# Side-chain changes in a minibinder against a Dictyostelium saposin B-type protein

The chemical problem at this site was a helical surface on which greasy side chains lay close to acidic and basic ones. A binder had to cover the nonpolar groups without leaving the neighboring charges stripped of both water and partners. The target was a saposin B-type domain-containing protein from Dictyostelium, and the binder was an 84-residue miniprotein.

Target sequence: MYRTFKSSFIFFIILINITFSFTQISERCRLCEGAIMIIYGLGNKYFNSSDLHKITTKIGVSFNSSQQFIDNEMPYINENLKNFDQDEICWKLGYCEF

Starting binder: NKKKKRKISKKHLEFLVELAKAILELLKELANKDDKEIQKEIKQYEKLIKIFENAKTYEEKVRLSKKVNNYGVRLIKKVFEASQ

Structure prediction before any mutation:
């Protein structure tokens, strides 16, 4: 059972580049930016776990990390919406470094 | 209070492109296919994201990131409110 060396190498290079692209932005930063879109869009309403999974998969974070972030960090972020503009809150609260 | 300013990185802007694409795909799945206004707005959002992705200068990409974010937030609200 042989695969060509070129095919395996190409898939490996593609996977590394995809992962590297997202890992240059921390998981906490990615989660905050996604949460800001949801908080401003939905207010205090929660979306179901299927919706969260679709978003987290596309932005390269795990479902468990996303659920923990929502439970532990979204209330804090939501409290600070009045103190900071939408485009700076993730930086000001320390989730993102630009 | 004078804010300390930092420039958003090019890598962060690339991430915001991918986030917008993820939000667009979610909206396409959740939105009422028969609601002509929501479908028109989803198409406008898609076009705006493509313009954002293809922006040539840093300054234009920063301005477009704010427009894309604002449009996305309004559209999320409309789609979820219509589903109630």
């Amino acid at each position: 059972m042989y695969r060509t060396f070129k095919s395996s190498f190409i898939f490996f290079i593609i996977l590394i580049n995809i992962t590297f692209s997202f890992t240059q932005i921390s998981e906490r930063c990615r989660l905050c930016e996604g949460a800001i879109m949801i908080i401003y869009g939905l207010g205090n309403k929660y979306f179901n776990s299927s919706d969260l999974h679709k978003i987290t998969t596309k932005i390269g974070v795990s479902f468990n990390s996303s659920q923990q972030f929502i439970d532990n960090e979204m209330p804090y972020i939501n409290e600070n919406l009045k103190n900071f503009d939408q485009d700076e809150i993730c930086w000001k609260l320390g989730y993102c470094e630009f | 209070n004078k804010k300390k300013k930092r420039k958003i990185s090019k890598k962060h802007l690339e991430f915001l492109v991918e986030l917008a694409k993820a939000i667009l795909e979610l909206l396409k799945e959740l939105a009422n296919k028969d609601d002509k206004e929501i479908q028109k707005e989803i198409k406008q959002y898609e076009k705006l994201i493509k313009i954002f992705e293809n922006a040539k200068t840093y300054e234009e990409k920063v301005r477009l990131s704010k427009k894309v974010n604002n449009y996305g937030v309004r559209l999320i609200k409309k789609v979820f409110e219509a589903s109630q």

All structures here were computed, and every verdict on binding came from a prediction about the interface, not from a measurement.

In the starting model, the binder's first helix ran along target Glu33, Gly34, Ile55 and Ile59. Its third helix lay over target Met37, Tyr40, Gly41 and Leu42, and its N-terminal loop reached target Trp91 and Phe98. Each variant carried binder substitutions made on the best design so far and was compared with it.

## p.Phe15Pro + p.Leu19Asn

Predicted affinity decreased sharply, and the starting design was retained. In the first helix, Phe15 had touched target Phe22, Arg30, Glu33 and Ile59, and Leu19 had covered target Glu33, Gly34 and Ile59. The variant could not be placed reliably, so its contacts were unknown. Proline disrupts helices and asparagine is small and polar, so either could have undermined this patch.

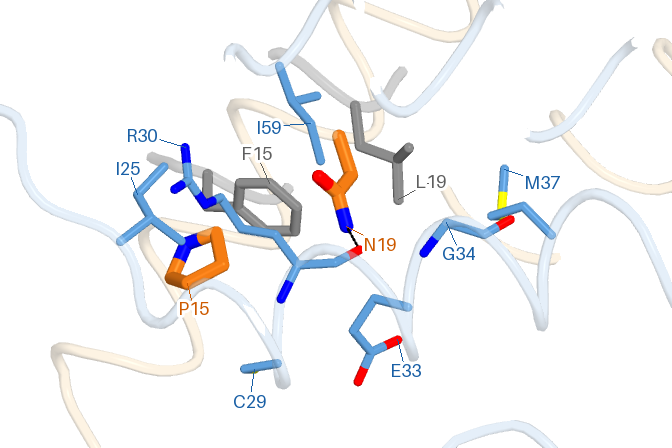
Binder p.Phe15Pro + p.Leu19Asn near target Arg30, Glu33, Gly34 and Ile59, with old side chains gray, new ones orange and target residues blue. Here and below, any dashes link polar atoms that lie close in one sampled model; only those that persist from model to model count as bonds in the text.

## p.Lys5Arg + p.Phe80His

The modelled interaction got stronger, making this the best design so far. Loop position 5 had no lasting target contact with either side chain. In the third helix, His80 kept the contact Phe80 had made with target Leu42 and also reached target Tyr46. A more polar ring may have suited this edge of the site, although the substitutions were not tested separately.

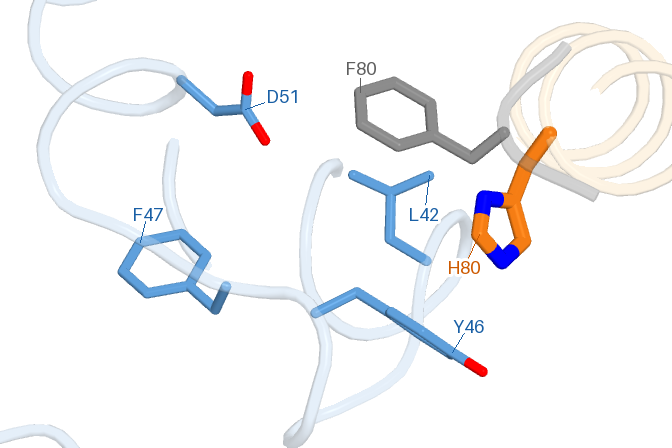
Binder p.Phe80His with target Leu42, Tyr46, Phe47 and Asp51.

## p.Ile42Leu + p.Lys77Arg

The predicted effect was positive, and both substitutions were carried forward. Binder position 42, in the second helix, stayed out of the interface. Lys77 had rested against target Gly41, whereas Arg77 hydrogen-bonded to the backbone of target Tyr40. Arginine's guanidinium group is well suited to backbone carbonyls, which offered a plausible explanation. Binder Arg6 also picked up target Phe98.

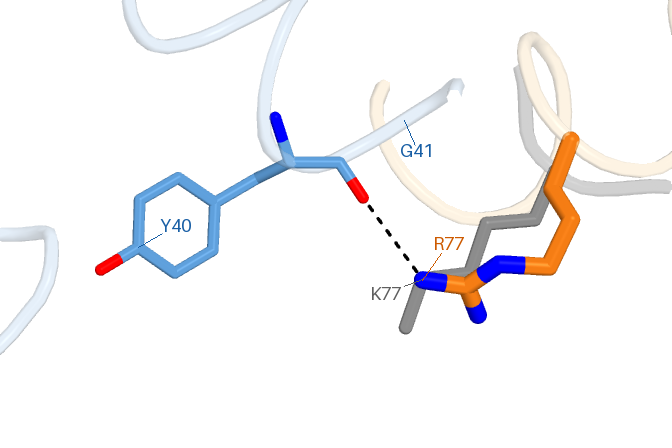
Binder p.Lys77Arg beside target Tyr40 and Gly41.

## p.Phe15Asp + p.Leu16Phe

By the model, this variant was much less likely to bind, and it was dropped. Phe15 had lain against target Arg30, Glu33 and Ile59, while Leu16 only grazed target Glu33. No dependable binding arrangement emerged afterward. Like proline, aspartate removed the aromatic surface at position 15, and it may also have repelled target Glu33. The added bulk at 16 could have contributed too.

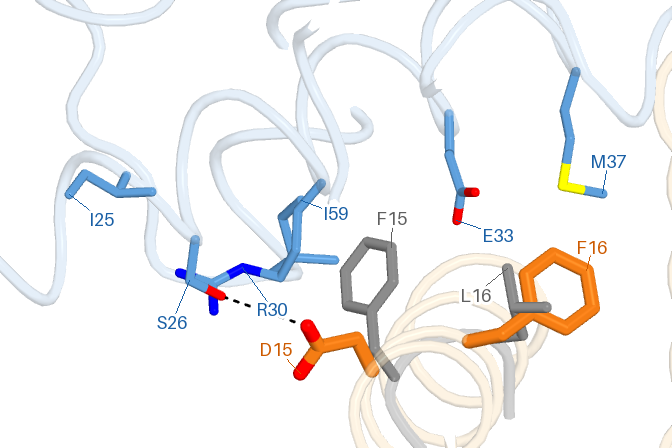
Binder p.Phe15Asp + p.Leu16Phe near target Arg30, Glu33, Met37 and Ile59.

## p.Ile8Phe + p.Arg77His

Predicted affinity decreased, so neither substitution was kept. In the loop, Ile8 had leaned on target Phe98, but Phe8 merely brushed target Asp87. His77 hydrogen-bonded to the backbone of target Gly41 in place of Tyr40. The lost nonpolar contact and histidine's shorter reach were both possible causes.

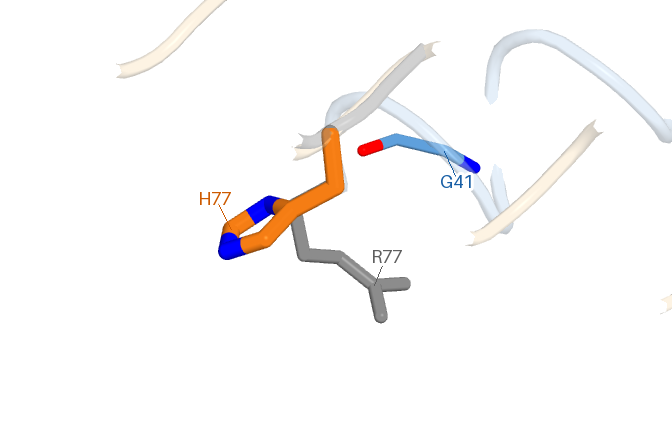
Binder p.Arg77His near target Gly41, with the old binder overlaid on the new pose.

## p.Glu25Ser + p.Glu29Gln

The modelled interaction was essentially unchanged, and the best design so far stood. Ser25 touched target Lys58, as Glu25 had. Glu29 had no persistent partner in the parent, and Gln29 only skimmed that lysine. Binder Arg6 lost target Phe98. Neither first-helix acid had been in a salt bridge at this stage, which may explain why neutralizing them mattered little.

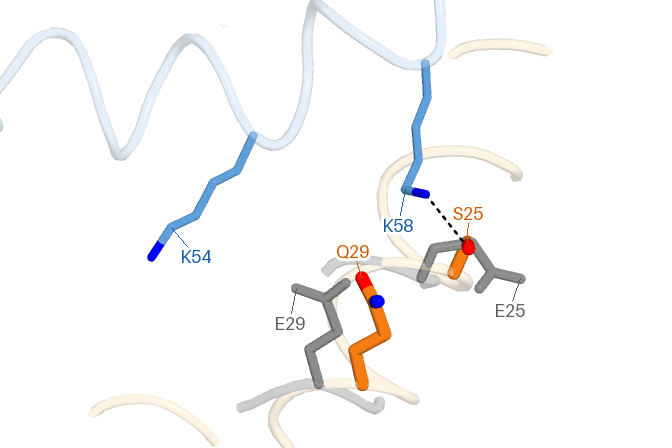
Binder p.Glu25Ser + p.Glu29Gln beside target Lys54 and Lys58.

## p.Arg6Gln + p.Leu19Val

The predicted effect was strongly negative, and the pair was discarded. Arg6 had lain against target Trp91 and Phe98, whereas Gln6 hardly reached Trp91. Leu19 had covered target Glu33 and Gly34, but Val19 made only glancing contact with target Ile18 and Glu33. The binder moved, and its Asn69 lost a hydrogen bond to target Gln86. Shortening both side chains probably loosened two separate footholds.

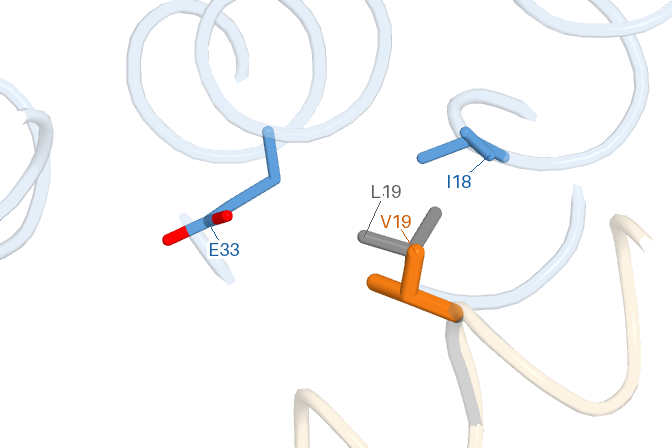
Binder p.Leu19Val near target Ile18 and Glu33, with the old binder superposed on the new pose.

## p.Ile8Leu + p.Ile76Val

These substitutions made the modelled interaction much weaker and were not kept. Leu8 still met target Phe98, and third-helix Val76 still met target Gly41 and Leu42. Contacts even appeared elsewhere, including a salt bridge from binder Glu29 to target Lys54. The contacts therefore did not explain the result, though isoleucine's exact shape may have mattered at either position.

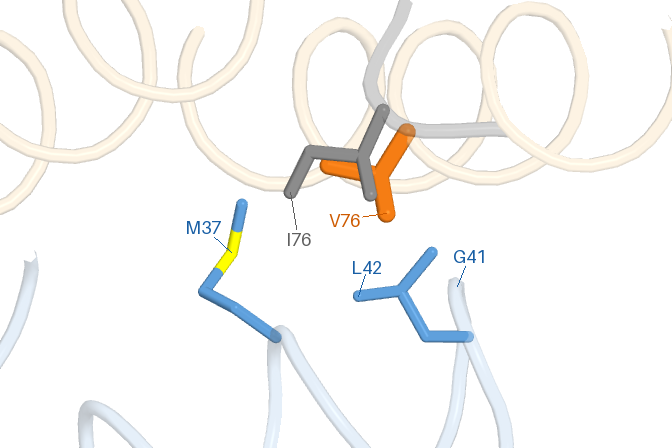
Binder p.Ile76Val against target Met37, Gly41 and Leu42.

## p.Ala22Leu + p.Leu26Ile

This variant was less likely to bind, by the model, and was set aside. In the first helix, Ala22 had sat against target Ile55 and Lys58, and Leu26 against target Lys54 and Ile55. The binder relocated, leaving Leu22 grazing target Ile18 and Ile26 touching target Ile14. Binder Arg6 lost target Phe98, and binder Asn69 lost target Gln86. Leucine may have been too large for the space that alanine occupied.

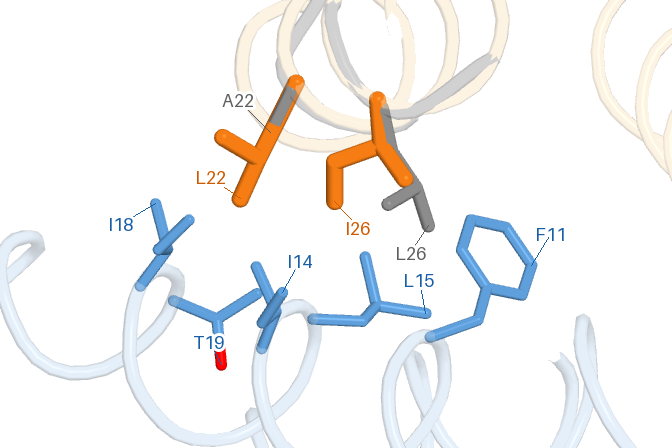
Binder p.Ala22Leu + p.Leu26Ile near target Ile14, Leu15 and Ile18, with the old binder laid over the new pose.

## p.Arg6Lys + p.Ala22Val

Predicted affinity fell, leaving the best design so far in place. Lys6 kept target Trp91 but not Phe98. Val22 gave up target Ile55 and Lys58 for target Ile18. Both larger residues at position 22 had thus left alanine's partners, suggesting a tight space, although each came with a second substitution.

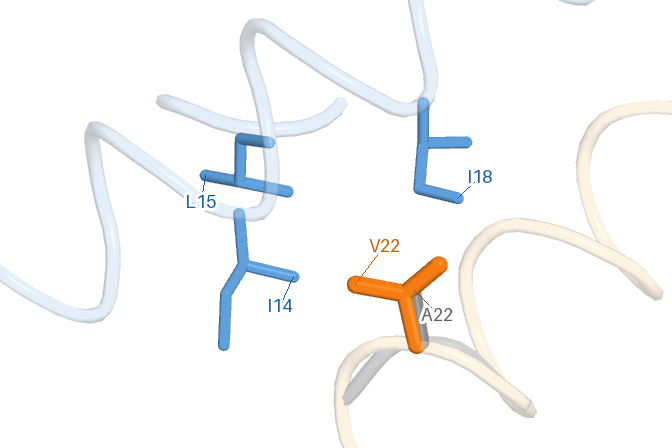
Binder p.Ala22Val near target Ile14, Leu15 and Ile18, with the old binder overlaid on the new pose.

## p.Glu29Arg + p.Arg77Glu

The model made this variant far less likely to bind, and it was rejected. Where Glu29 had lacked a regular partner, Arg29 formed a salt bridge with target Asp51 but also pressed against the like-charged target Lys54. Glu77 lost the backbone hydrogen bond and only brushed target Tyr40 and Gly41. A carboxylate cannot donate to a carbonyl, and that loss, with the repulsion, probably outweighed the new bridge.

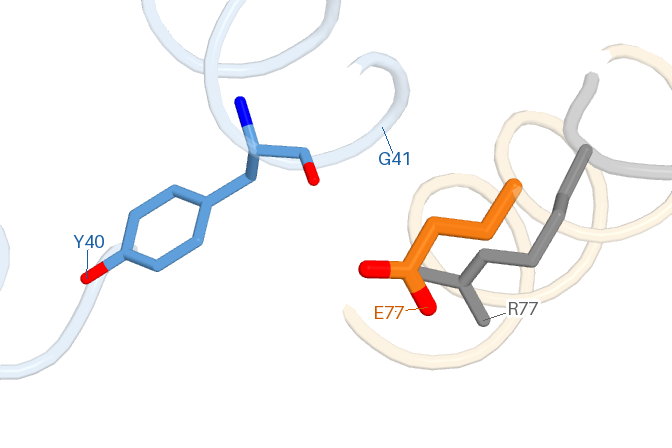
Binder p.Arg77Glu beside target Tyr40 and Gly41.

## p.Glu18Gln + p.Asn69His

The predicted effect was neutral, and the pair was not carried forward. First-helix Gln18 touched target Phe22 as Glu18 had, so the charge seemed dispensable. Third-helix His69 preserved asparagine's hydrogen bond to target Gln86 while losing its contact with target Met37, apparently at little cost.

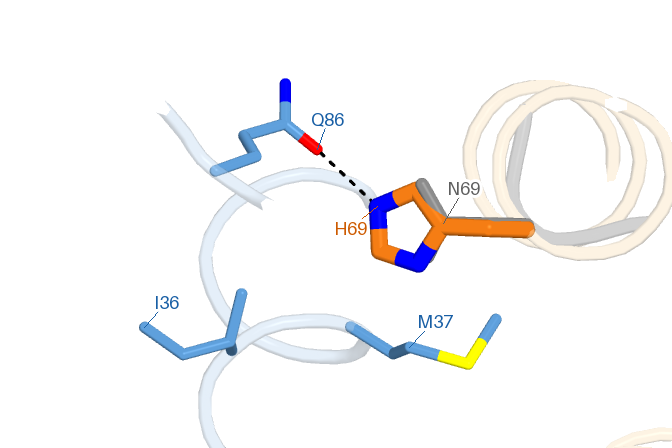
Binder p.Asn69His with target Ile36, Met37 and Gln86.

## p.Lys4Phe + p.Leu26Thr

Predicted affinity increased, and this became the best design so far. Loop position 4 had no stable target contact before or after. Thr26 kept leucine's contacts with target Lys54 and Ile55, and added hydrogen bonds to target Lys58 and the Lys54 backbone. Binder Glu29 gained a salt bridge to target Lys58, while binder Asn69 lost its bond to target Gln86. Threonine's hydroxyl, which leucine and isoleucine lack, likely suited this partly polar spot, though it was not tested alone.

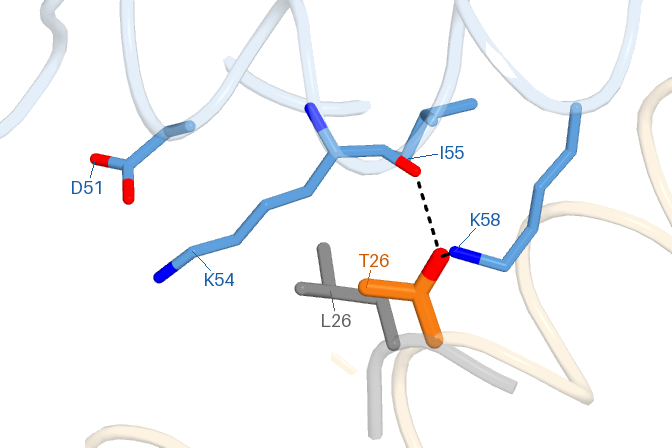
Binder p.Leu26Thr among target Asp51, Lys54, Ile55 and Lys58.

## p.Leu19Arg + p.Arg77Phe

The modelled interaction got weaker, so both substitutions were dropped. Arg19 left target Gly34, touched target Ile18 and Met37, and formed a salt bridge and a backbone hydrogen bond with target Glu33. However, the binder slid, and its Phe15, Ala22 and Ile23 lost target Ile59, Lys58 and Ile55, respectively. Phe77 scarcely met target Gly41 and could not replace arginine's hydrogen bonds to the target Tyr40 and Gly41 backbone. The new polar contacts apparently failed to compensate.

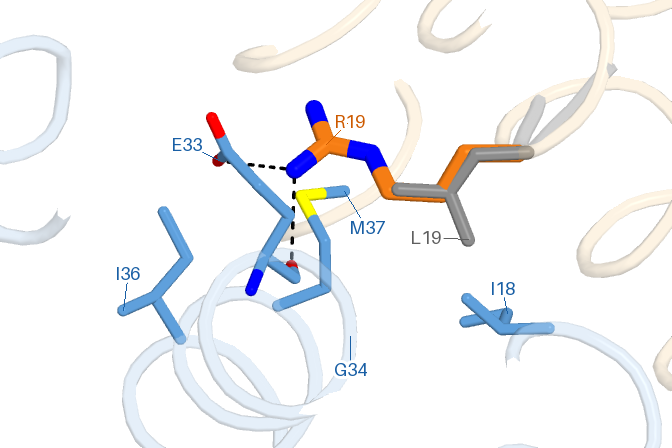
Binder p.Leu19Arg near target Ile18, Glu33, Gly34 and Met37, with the old binder superposed on the new pose.

## p.Lys28Arg + p.Leu30Glu

By the model, this variant was more likely to bind, and it became the best design so far. Position 28 made no regular target contact either way. Further along the first helix, Leu30 had only grazed target Lys54, whereas Glu30 lay against it and formed a salt bridge, despite the nearby negative charge of target Asp51. Binder Lys11 gained a hydrogen bond to target Gln24, and binder Leu19 regained target Ile59. The salt bridge was a plausible, though not isolated, cause.

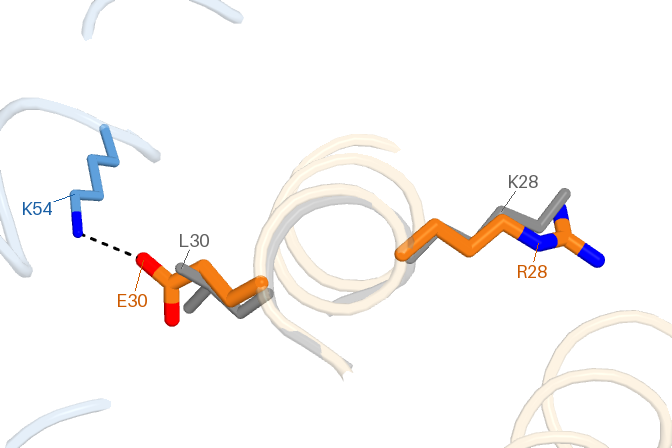
Binder p.Lys28Arg + p.Leu30Glu with target Lys54.

## p.Lys3Glu + p.Asn69Asp

Predicted affinity stayed about level, and the pair was not adopted. Loop position 3 remained without a consistent partner, and Asp69 touched target Met37 as Asn69 had. Binder Lys11 lost its hydrogen bond to target Gln24. Together with the histidine variant, this suggested that position 69 tolerated different polar side chains.

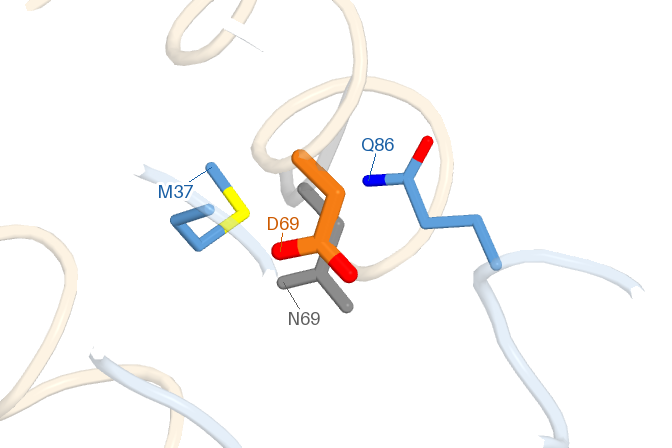
Binder p.Asn69Asp near target Met37 and Gln86.

## The final design and what the predictions favored

The best design overall carried p.Lys4Phe + p.Lys5Arg + p.Leu26Thr + p.Lys28Arg + p.Leu30Glu + p.Ile42Leu + p.Lys77Arg + p.Phe80His. Its interface was modelled with confidence, and it was predicted to be far more likely to bind than the starting design.

Final binder: NKKFRRKISKKHLEFLVELAKAILETLREEANKDDKEIQKELKQYEKLIKIFENAKTYEEKVRLSKKVNNYGVRLIRKVHEASQ

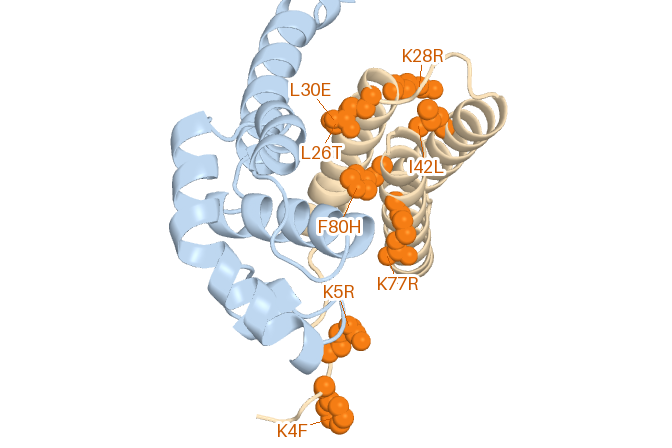
The whole final complex, with the target pale blue, the binder pale orange and side chains that differ from the start as orange spheres.

Because substitutions came in pairs, preferences at single positions remained inferences. In the binder's first helix, the predictions favored an aromatic Phe15 and a nonpolar Leu19 against target Glu33 and Ile59, and a small Ala22 beside target Lys58. Next to target Lys54 and Lys58, they favored polar partners: a hydroxyl at Thr26 and a carboxylate at Glu30.

In the third helix, they favored Ile76 over target Met37, Gly41 and Leu42, a long hydrogen-bond donor at Arg77 for the target backbone, and His80 beside target Leu42. In the loop, Arg6 and Ile8 were best left against target Trp91 and Phe98. Binder His12, Ile23, Lys66 and Val73 also carried contacts but were never varied, while positions 18, 25 and 69 appeared tolerant.

By these predictions, the things to avoid were replacing Phe15 or Leu19, enlarging position 22, removing Arg77, placing a positive charge against target Lys54, and assuming that conservative swaps at Ile8 and Ile76 would be harmless.